Scientist: The target is an endonuclease domain-containing protein from Polymorphobacter: MRNDPTKPEAVLWSHLRASQTGYKFRRQSVIEPYIVDFFCPLVGLVVELDGATHRAEQDIRRDDDLLQKGFKVLRFGNAEVSADIDRVLDAIFVTARAMPPRFGPLPHPPAPSPEWEGGQ

The starting nanobody, numbered sequentially rather than by an antibody scheme, is: QVQLVESGGGLVQAGGSLRLSCAASGFTFSDEPMYWYRQAPGKEREWVAAIDGDEGFKRYADSVKGRFTISRDNAKNTVYLQMNSLKPEDTAVYYCNVLVESRRNTFSDYWGQGTQVTVSA

Here is the predicted structure of the unmutated complex.
């Protein structure tokens, strides 16, 4: 059975996909091993919609793992989205504009110095 | 496989300019945001600039705004960092980075080996 998005999820997506701010979002993205609700690759911003106020231990670990990979998680309740979409959108785009970049580990030591000695 | 190769670093006097290049291969370049980071000796890596794919939307760290310009040439699979009005505190190894959609809607990080920039007083 195809899983339809919740009404708040569909409402938020309609605004995110239409945004002209330059911050493109994807829906249902995989950042291994996680599937995230909305994702802006440019700044590494994850947006999650939760229907409940309780957070399981696994959600806390998940958010910490994503942070260690350089991704920030914003969480909103479905009621929040339904009640005031403009506040939710403002929080998302203010966060995106202010975000520091992702903090992933460097892949290897710096290259040898021929470039800084004029090695062209 | 994804490869990123930085070049264009070197020794320059304060107030001078350099243009860094990052040649990219192994992914659909035009679809992916590209990033510059830098790391000075004894300091943590810091983000410098980002540019979105085909739209070319750009972001800069406050410390480089107005002095650095990121750009891309999608025909050459290359991202550039034009660095003007260089200061000694810009001395660092500069790295390019991409977050690649490795499978449909699945993302992985890749880094280059870096290029040294040294700005003398």
């Amino acid at each position: 059975m195809r899983n339809d998005p919740t009404k708040p999820e569909a409402v938020l997506w309609s605004h995110l996909r239409a945004s002209q701010t330059g911050y493109k979002f994807r829906r249902q993205s995989v950042i291994e091993p996680y599937i995230v609700d909305f994702f802006c690759p440019l700044v590494g911003l994850v947006v999650e919609l939760d229907g409940a106020t309780h957070r399981a231990e696994q959600d806390i670990r998940r958010d910490d793992d994503l942070l260690q990979k350089g991704f920030k998680v914003l969480r909103f309740g479905n009621a929040e989205v339904s009640a005031d979409i403009d506040r939710v959108l403002d929080a998302i785009f203010v966060t995106a504009r202010a975000m520091p970049p992702r903090f992933g580990p460097l892949p290897h030591p710096p290259a040898p110095s021929p470039e800084w000695e004029g090695g062209q | 496989q994804v490869q990123l190769v930085e070049s264009g670093g070197g020794l320059v006097q304060a107030g001078g300019s350099l243009r860094l290049s990052c040649a990219a291969s192994g992914f659909t370049f035009s679809d992916e945001p590209m990033y510059w980071y830098r790391q000075a000796p004894g300091k943590e890596r810091e983000w410098v600039a980002a540019i979105d794919g085909d739209e070319g939307f750009k972001r800069y760290a406050d410390s480089v705004k107005g002095r650095f310009t990121i750009s891309r040439d999608n025909a050459k699979n290359t991202v550039y960092l034009q660095m003007n009005s260089l200061k000694p505190e810009d001395t660092a190894v500069y790295y390019c980075n991409v977050l690649v959609e490795s499978r449909r809607n699945t993302f992985s990080d890749y880094w280059g080996q870096g290029t040294q920039v040294t700005v003398s007083a």

How does it sit?

Colleague: Every structure and binding outcome here is computed, not measured. CDR3 runs along target R26 to V30 and covers F39 and P41. CDR1 and CDR2 meet target L42, while the framework lies against the loop around P101.

Scientist: The first trial changes binder N to G at position 105 and T to L at 106. N105 hydrogen-bonds with target R27 through V30, and T106 touches V30.

Colleague: The pair is predicted to weaken binding, and no reliable pose emerges. Glycine may loosen this stretch, but the mutations can't be separated.

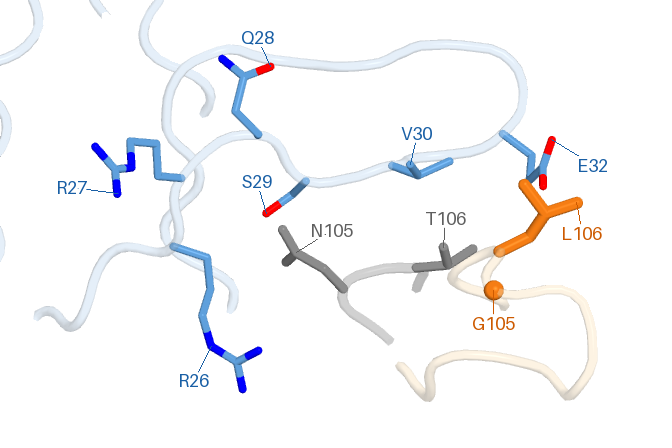
N to G at 105 and T to L at 106 near target R26 to V30, with old side chains gray, new ones orange and target residues blue. The close-ups each come from a single predicted structure, whose polar contacts are dashed; the text follows the consensus of the predictions, so the two can differ.

Scientist: What about R to D at 59, L to I at 99 and N to D at 105? R59 bonds to the target's A96 and R97 backbone, L99 contacts F39, P41, F71 and R102, and N105 holds its hydrogen bonds.

Colleague: That comes out behind in the prediction, with placement uncertain. Aspartate can't donate side-chain hydrogen bonds as arginine and asparagine do, which may matter.

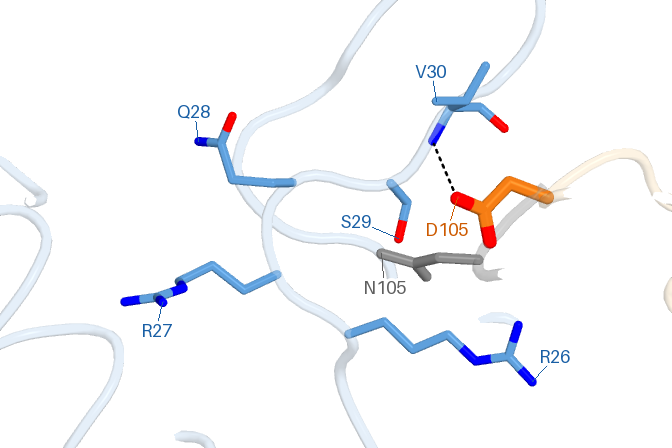
N to D at 105 beside target R26 to V30.

Scientist: And N to K at 105 alone, again beside target R27 through V30?

Colleague: Predicted affinity increases, making this the parent sequence. K105 keeps only the backbone bonds to target R27 and V30. The pose shifts: binder Y37 reaches L106 and D52 reaches L42, while R103 loses its salt bridge to E32. The repositioning may be what helps.

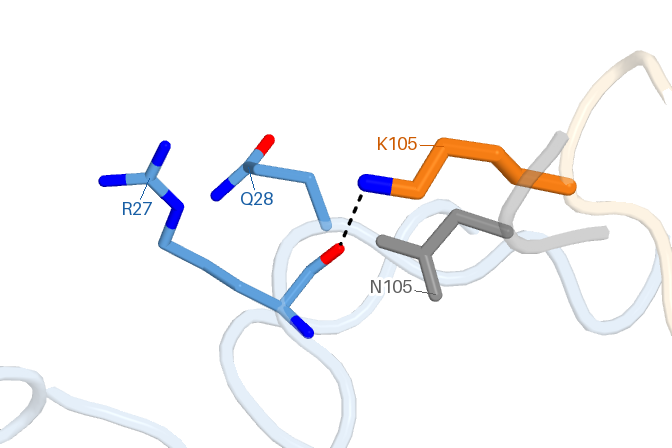
N to K at 105 near target R27 and Q28.

Scientist: Next, E to G at 32 and Y to L at 35. E32 grazes target R26, while Y35 now bonds to the P41 backbone and touches P101.

Colleague: A predicted gain, and both carry forward. L35 keeps the P101 contact without the hydrogen bond, and G32 stays peripheral. The binder shifts again, and its K105 releases target R27. A compact nonpolar side chain may suit the proline, though either mutation could be responsible.

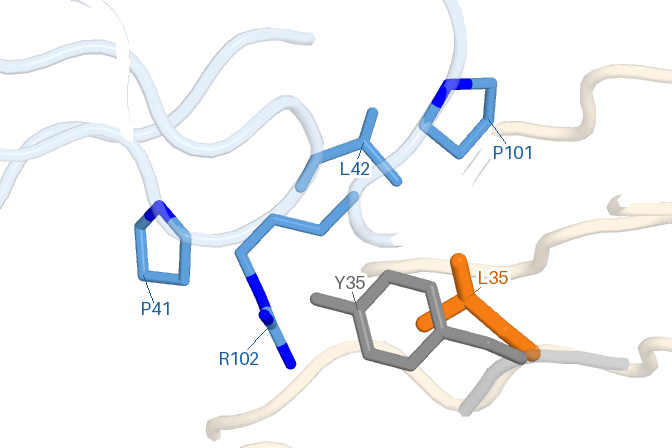
Y to L at 35 among target P41, L42, P101 and R102.

Scientist: What does P to D at 33 do? The proline rests against target P41 and L42.

Colleague: It is predicted to diminish binding sharply, leaving no dependable pose. It probably puts a charge against a nonpolar patch while making CDR1 less rigid.

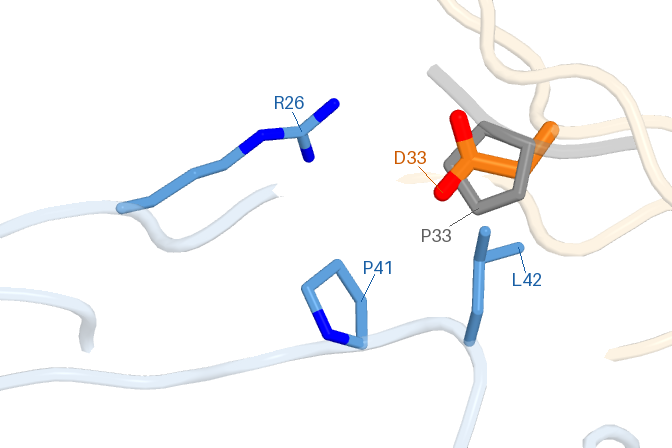
P to D at 33 near target R26, P41 and L42.

Scientist: Take G to F at 32, L to G at 35 and L to P at 99. G32 skims target R26, L35 touches P101, and L99 covers F39, P41 and F71.

Colleague: A large predicted loss, and the binder can't be placed with confidence. Removing both leucines plausibly costs hydrophobic contact, and proline may distort CDR3.

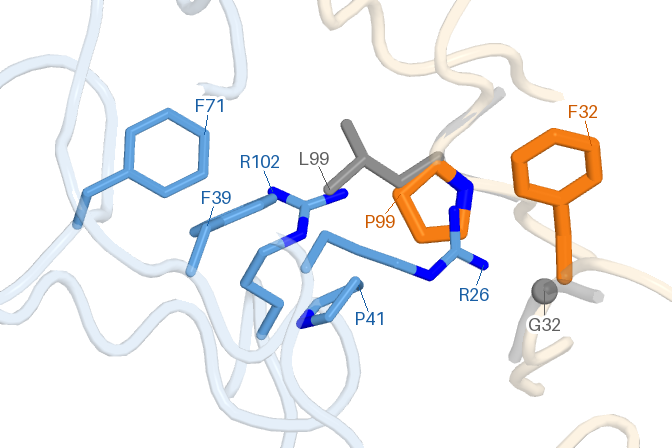
L to P at 99 and G to F at 32 near target R26, F39, P41 and F71.

Scientist: Suppose L goes to N at 99, on that same patch, and T to G at 106, against target V30?

Colleague: Predicted affinity decreases steeply, with no trustworthy pose. An amide likely suits those rings poorly, and glycine leaves no side chain for V30.

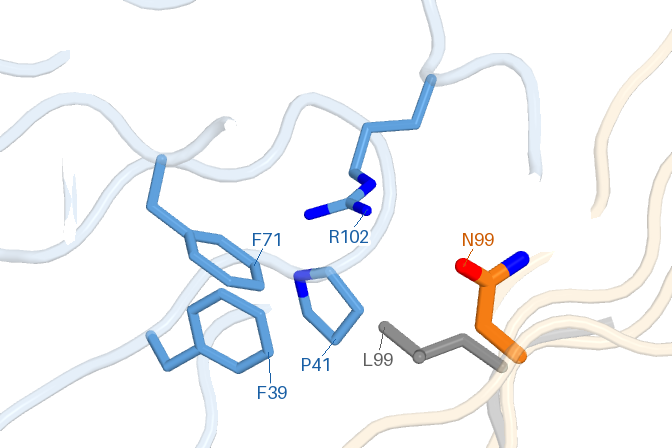
L to N at 99 beside target F39, P41, F71 and R102.

Scientist: Now L to I at 35, L to F at 99 and R to S at 104. The leucines meet target P101 and the F39 patch respectively; R104 only brushes V30.

Colleague: Together they are predicted to strengthen binding and join the parent sequence. I35 still touches P101, S104 remains marginal, and F99 adds target R102 to F39, P41 and F71. The ring may fill that surface better, but its share is unknown.

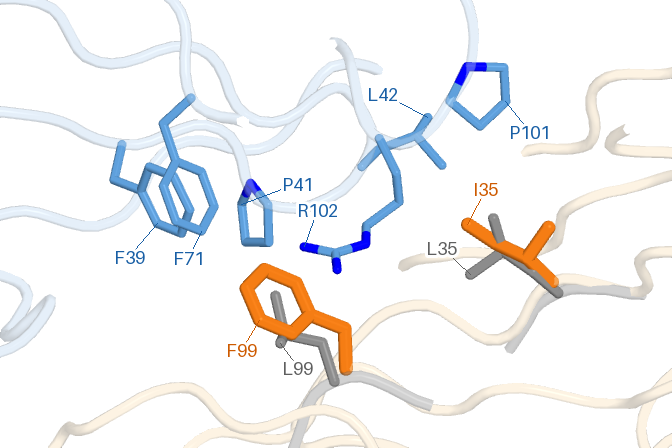
L to F at 99 and L to I at 35 near target F39, P41, F71, P101 and R102.

Scientist: Then F to I at 99, where the ring has those contacts, and T to I at 106, beside target V30?

Colleague: This comes out ahead in the prediction, and both stay. I99 trades the earlier contacts for target F103, which binder F107 also reaches. I106 keeps V30. Binder Y37 gains a bond to the P101 backbone and R59 touches that proline, while D109 loses its R102 salt bridge. The target loop seems to settle differently. Isoleucine at 99 also appeared in an earlier predicted loss, so context evidently matters.

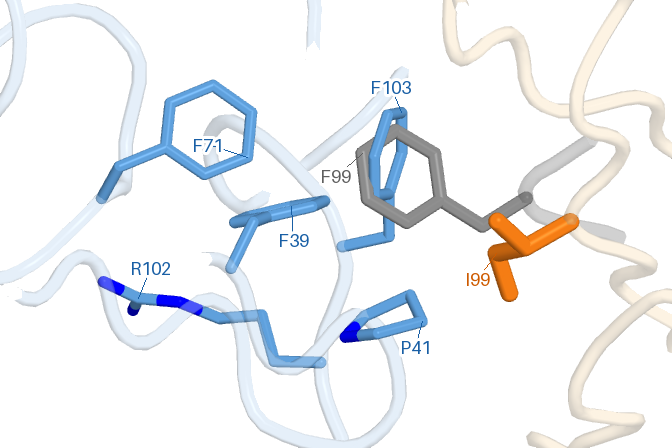
F to I at 99 among target F39, P41, F71, R102 and F103.

Scientist: How about I to Y at 35, F to I at 57 and I to T at 106? I35 touches target P101, F57 spans G22, Y23 and L42, and I106 meets V30.

Colleague: The parent sequence stays, since this is a large predicted loss. Y35 regains its P41 bond and T106 keeps V30, but I57 misses Y23. Binder Y37 and R59 lose their bonds to P101 and Y23. New polar contacts, including binder D54 with target K24, apparently don't compensate.

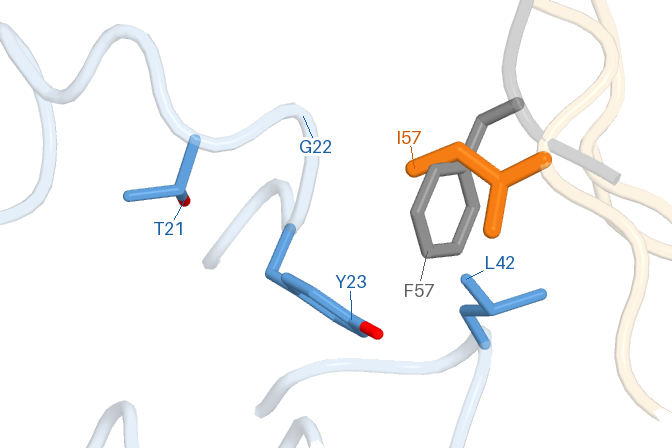
F to I at 57 beside target T21, G22, Y23 and L42.

Scientist: Consider R to L at 59 and D to S at 109. R59 bonds to target Y23 and the M99 backbone and touches P101; D109 contacts F103.

Colleague: Predicted binding is essentially unchanged, and neither is kept. L59 leans on Y23 and S109 still meets F103. The pose shifts, and binder F107 loses R26, S29 and V30. The contacts don't explain the even result.

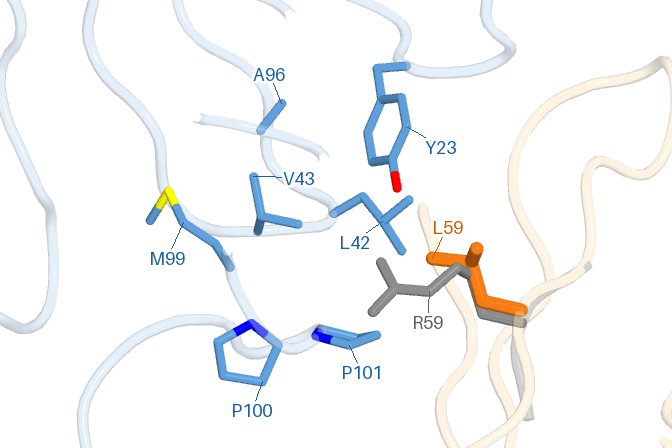
R to L at 59 near target Y23, M99, P100 and P101.

Scientist: What of A to I at 50 and S to T at 108? A50 sits against target P101, and S108 hardly reaches F103.

Colleague: They come out far behind in the prediction, without a credible pose. Isoleucine may crowd P101, though threonine could contribute.

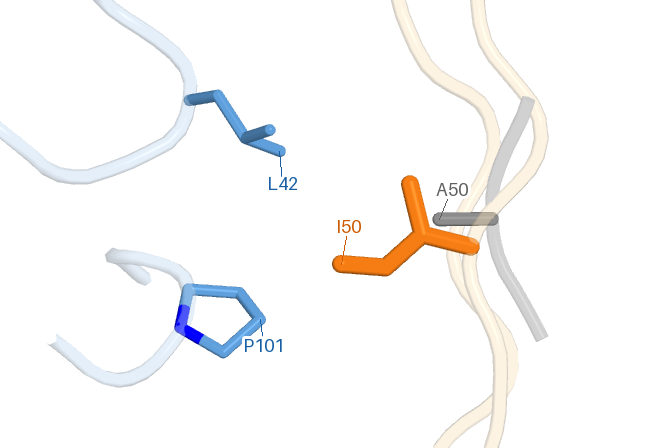
A to I at 50 beside target L42 and P101.

Scientist: And just A to S at 50, against the same proline?

Colleague: That is predicted to weaken binding greatly. S50 still touches target P101, but binder Y37 loses its bond there, R45 loses P107, and R59 its bond to Y23. The spot seems too snug and nonpolar for even a hydroxyl.

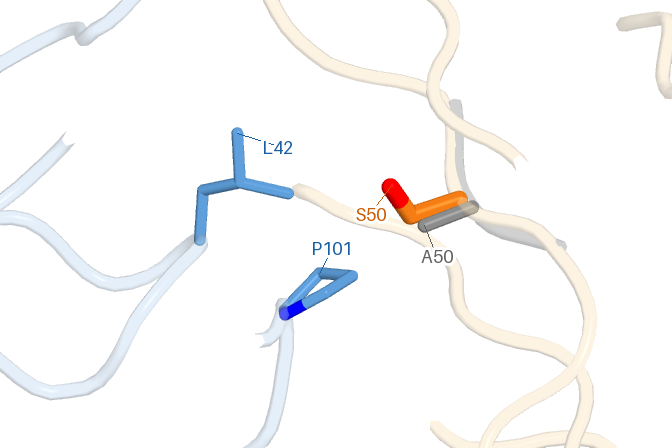
A to S at 50 beside target L42 and P101.

Scientist: Next, D to F at 54 and F to R at 57. D54 grazes target K24, and F57 covers G22, Y23 and L42.

Colleague: Predicted affinity decreases markedly, and the pose is unresolved. Arginine may fit the nonpolar site badly, especially near K24. Both replacements of F57 accompany predicted losses, though neither comes alone.

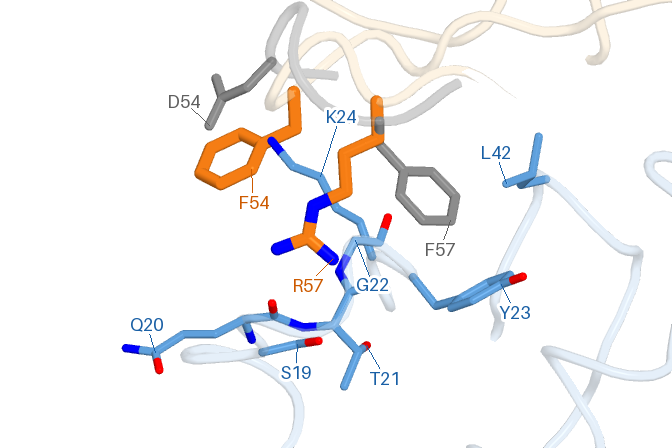
F to R at 57 and D to F at 54 near target G22, Y23, K24 and L42.

Scientist: What about D to Q at 31, P to T at 33 and A to S at 50? D31's backbone bonds to target R26, P33 touches P41 and L42, and A50 meets P101.

Colleague: These are predicted to diminish binding heavily, with no convincing placement. Serine at 50 is already costly alone, so the other mutations' effects are unclear.

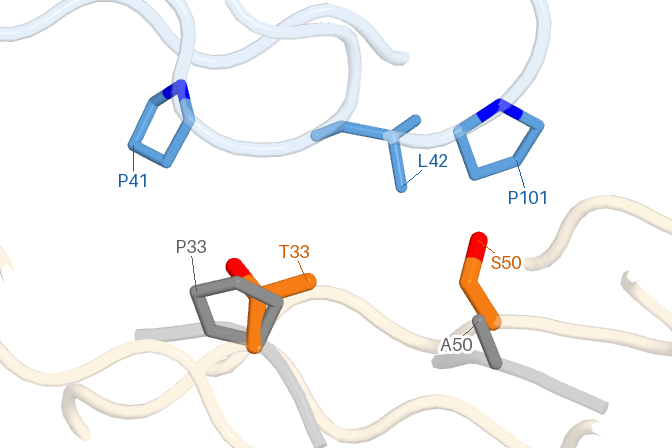
P to T at 33 and A to S at 50 near target P41, L42 and P101.

Scientist: Which design is best overall?

Colleague: The current parent sequence, with a confidently modelled interface and predicted binding far stronger than the start. It carries G32, I35, I99, S104, K105 and I106: QVQLVESGGGLVQAGGSLRLSCAASGFTFSDGPMIWYRQAPGKEREWVAAIDGDEGFKRYADSVKGRFTISRDNAKNTVYLQMNSLKPEDTAVYYCNVIVESRSKIFSDYWGQGTQVTVSA

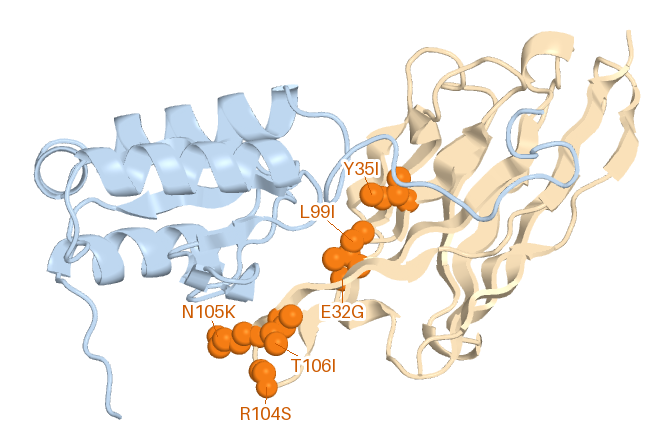
The final complex, with the target pale blue, the binder pale orange and side chains differing from the start as orange spheres.

Scientist: So what does this target want?

Colleague: The predictions favor nonpolar contact around target P101, from binder I35, W47 and a tiny A50, with Y37 bonding to its backbone. They favor P33 against target P41 and L42, and probably an aromatic at 57 for Y23.

In CDR3, they favor hydrophobic side chains at 99 and 106, with F107 over target F39, P41 and F103. Lysine is preferred at 105, which joins F107 in pairing with the V30 backbone, while binder E101 keeps a salt bridge to target R26.

They argue most clearly against charge at 33 and a hydroxyl at 50. More tentatively, they disfavor bulk at 50, asparagine or proline at 99, and glycine at 35, 105 or 106.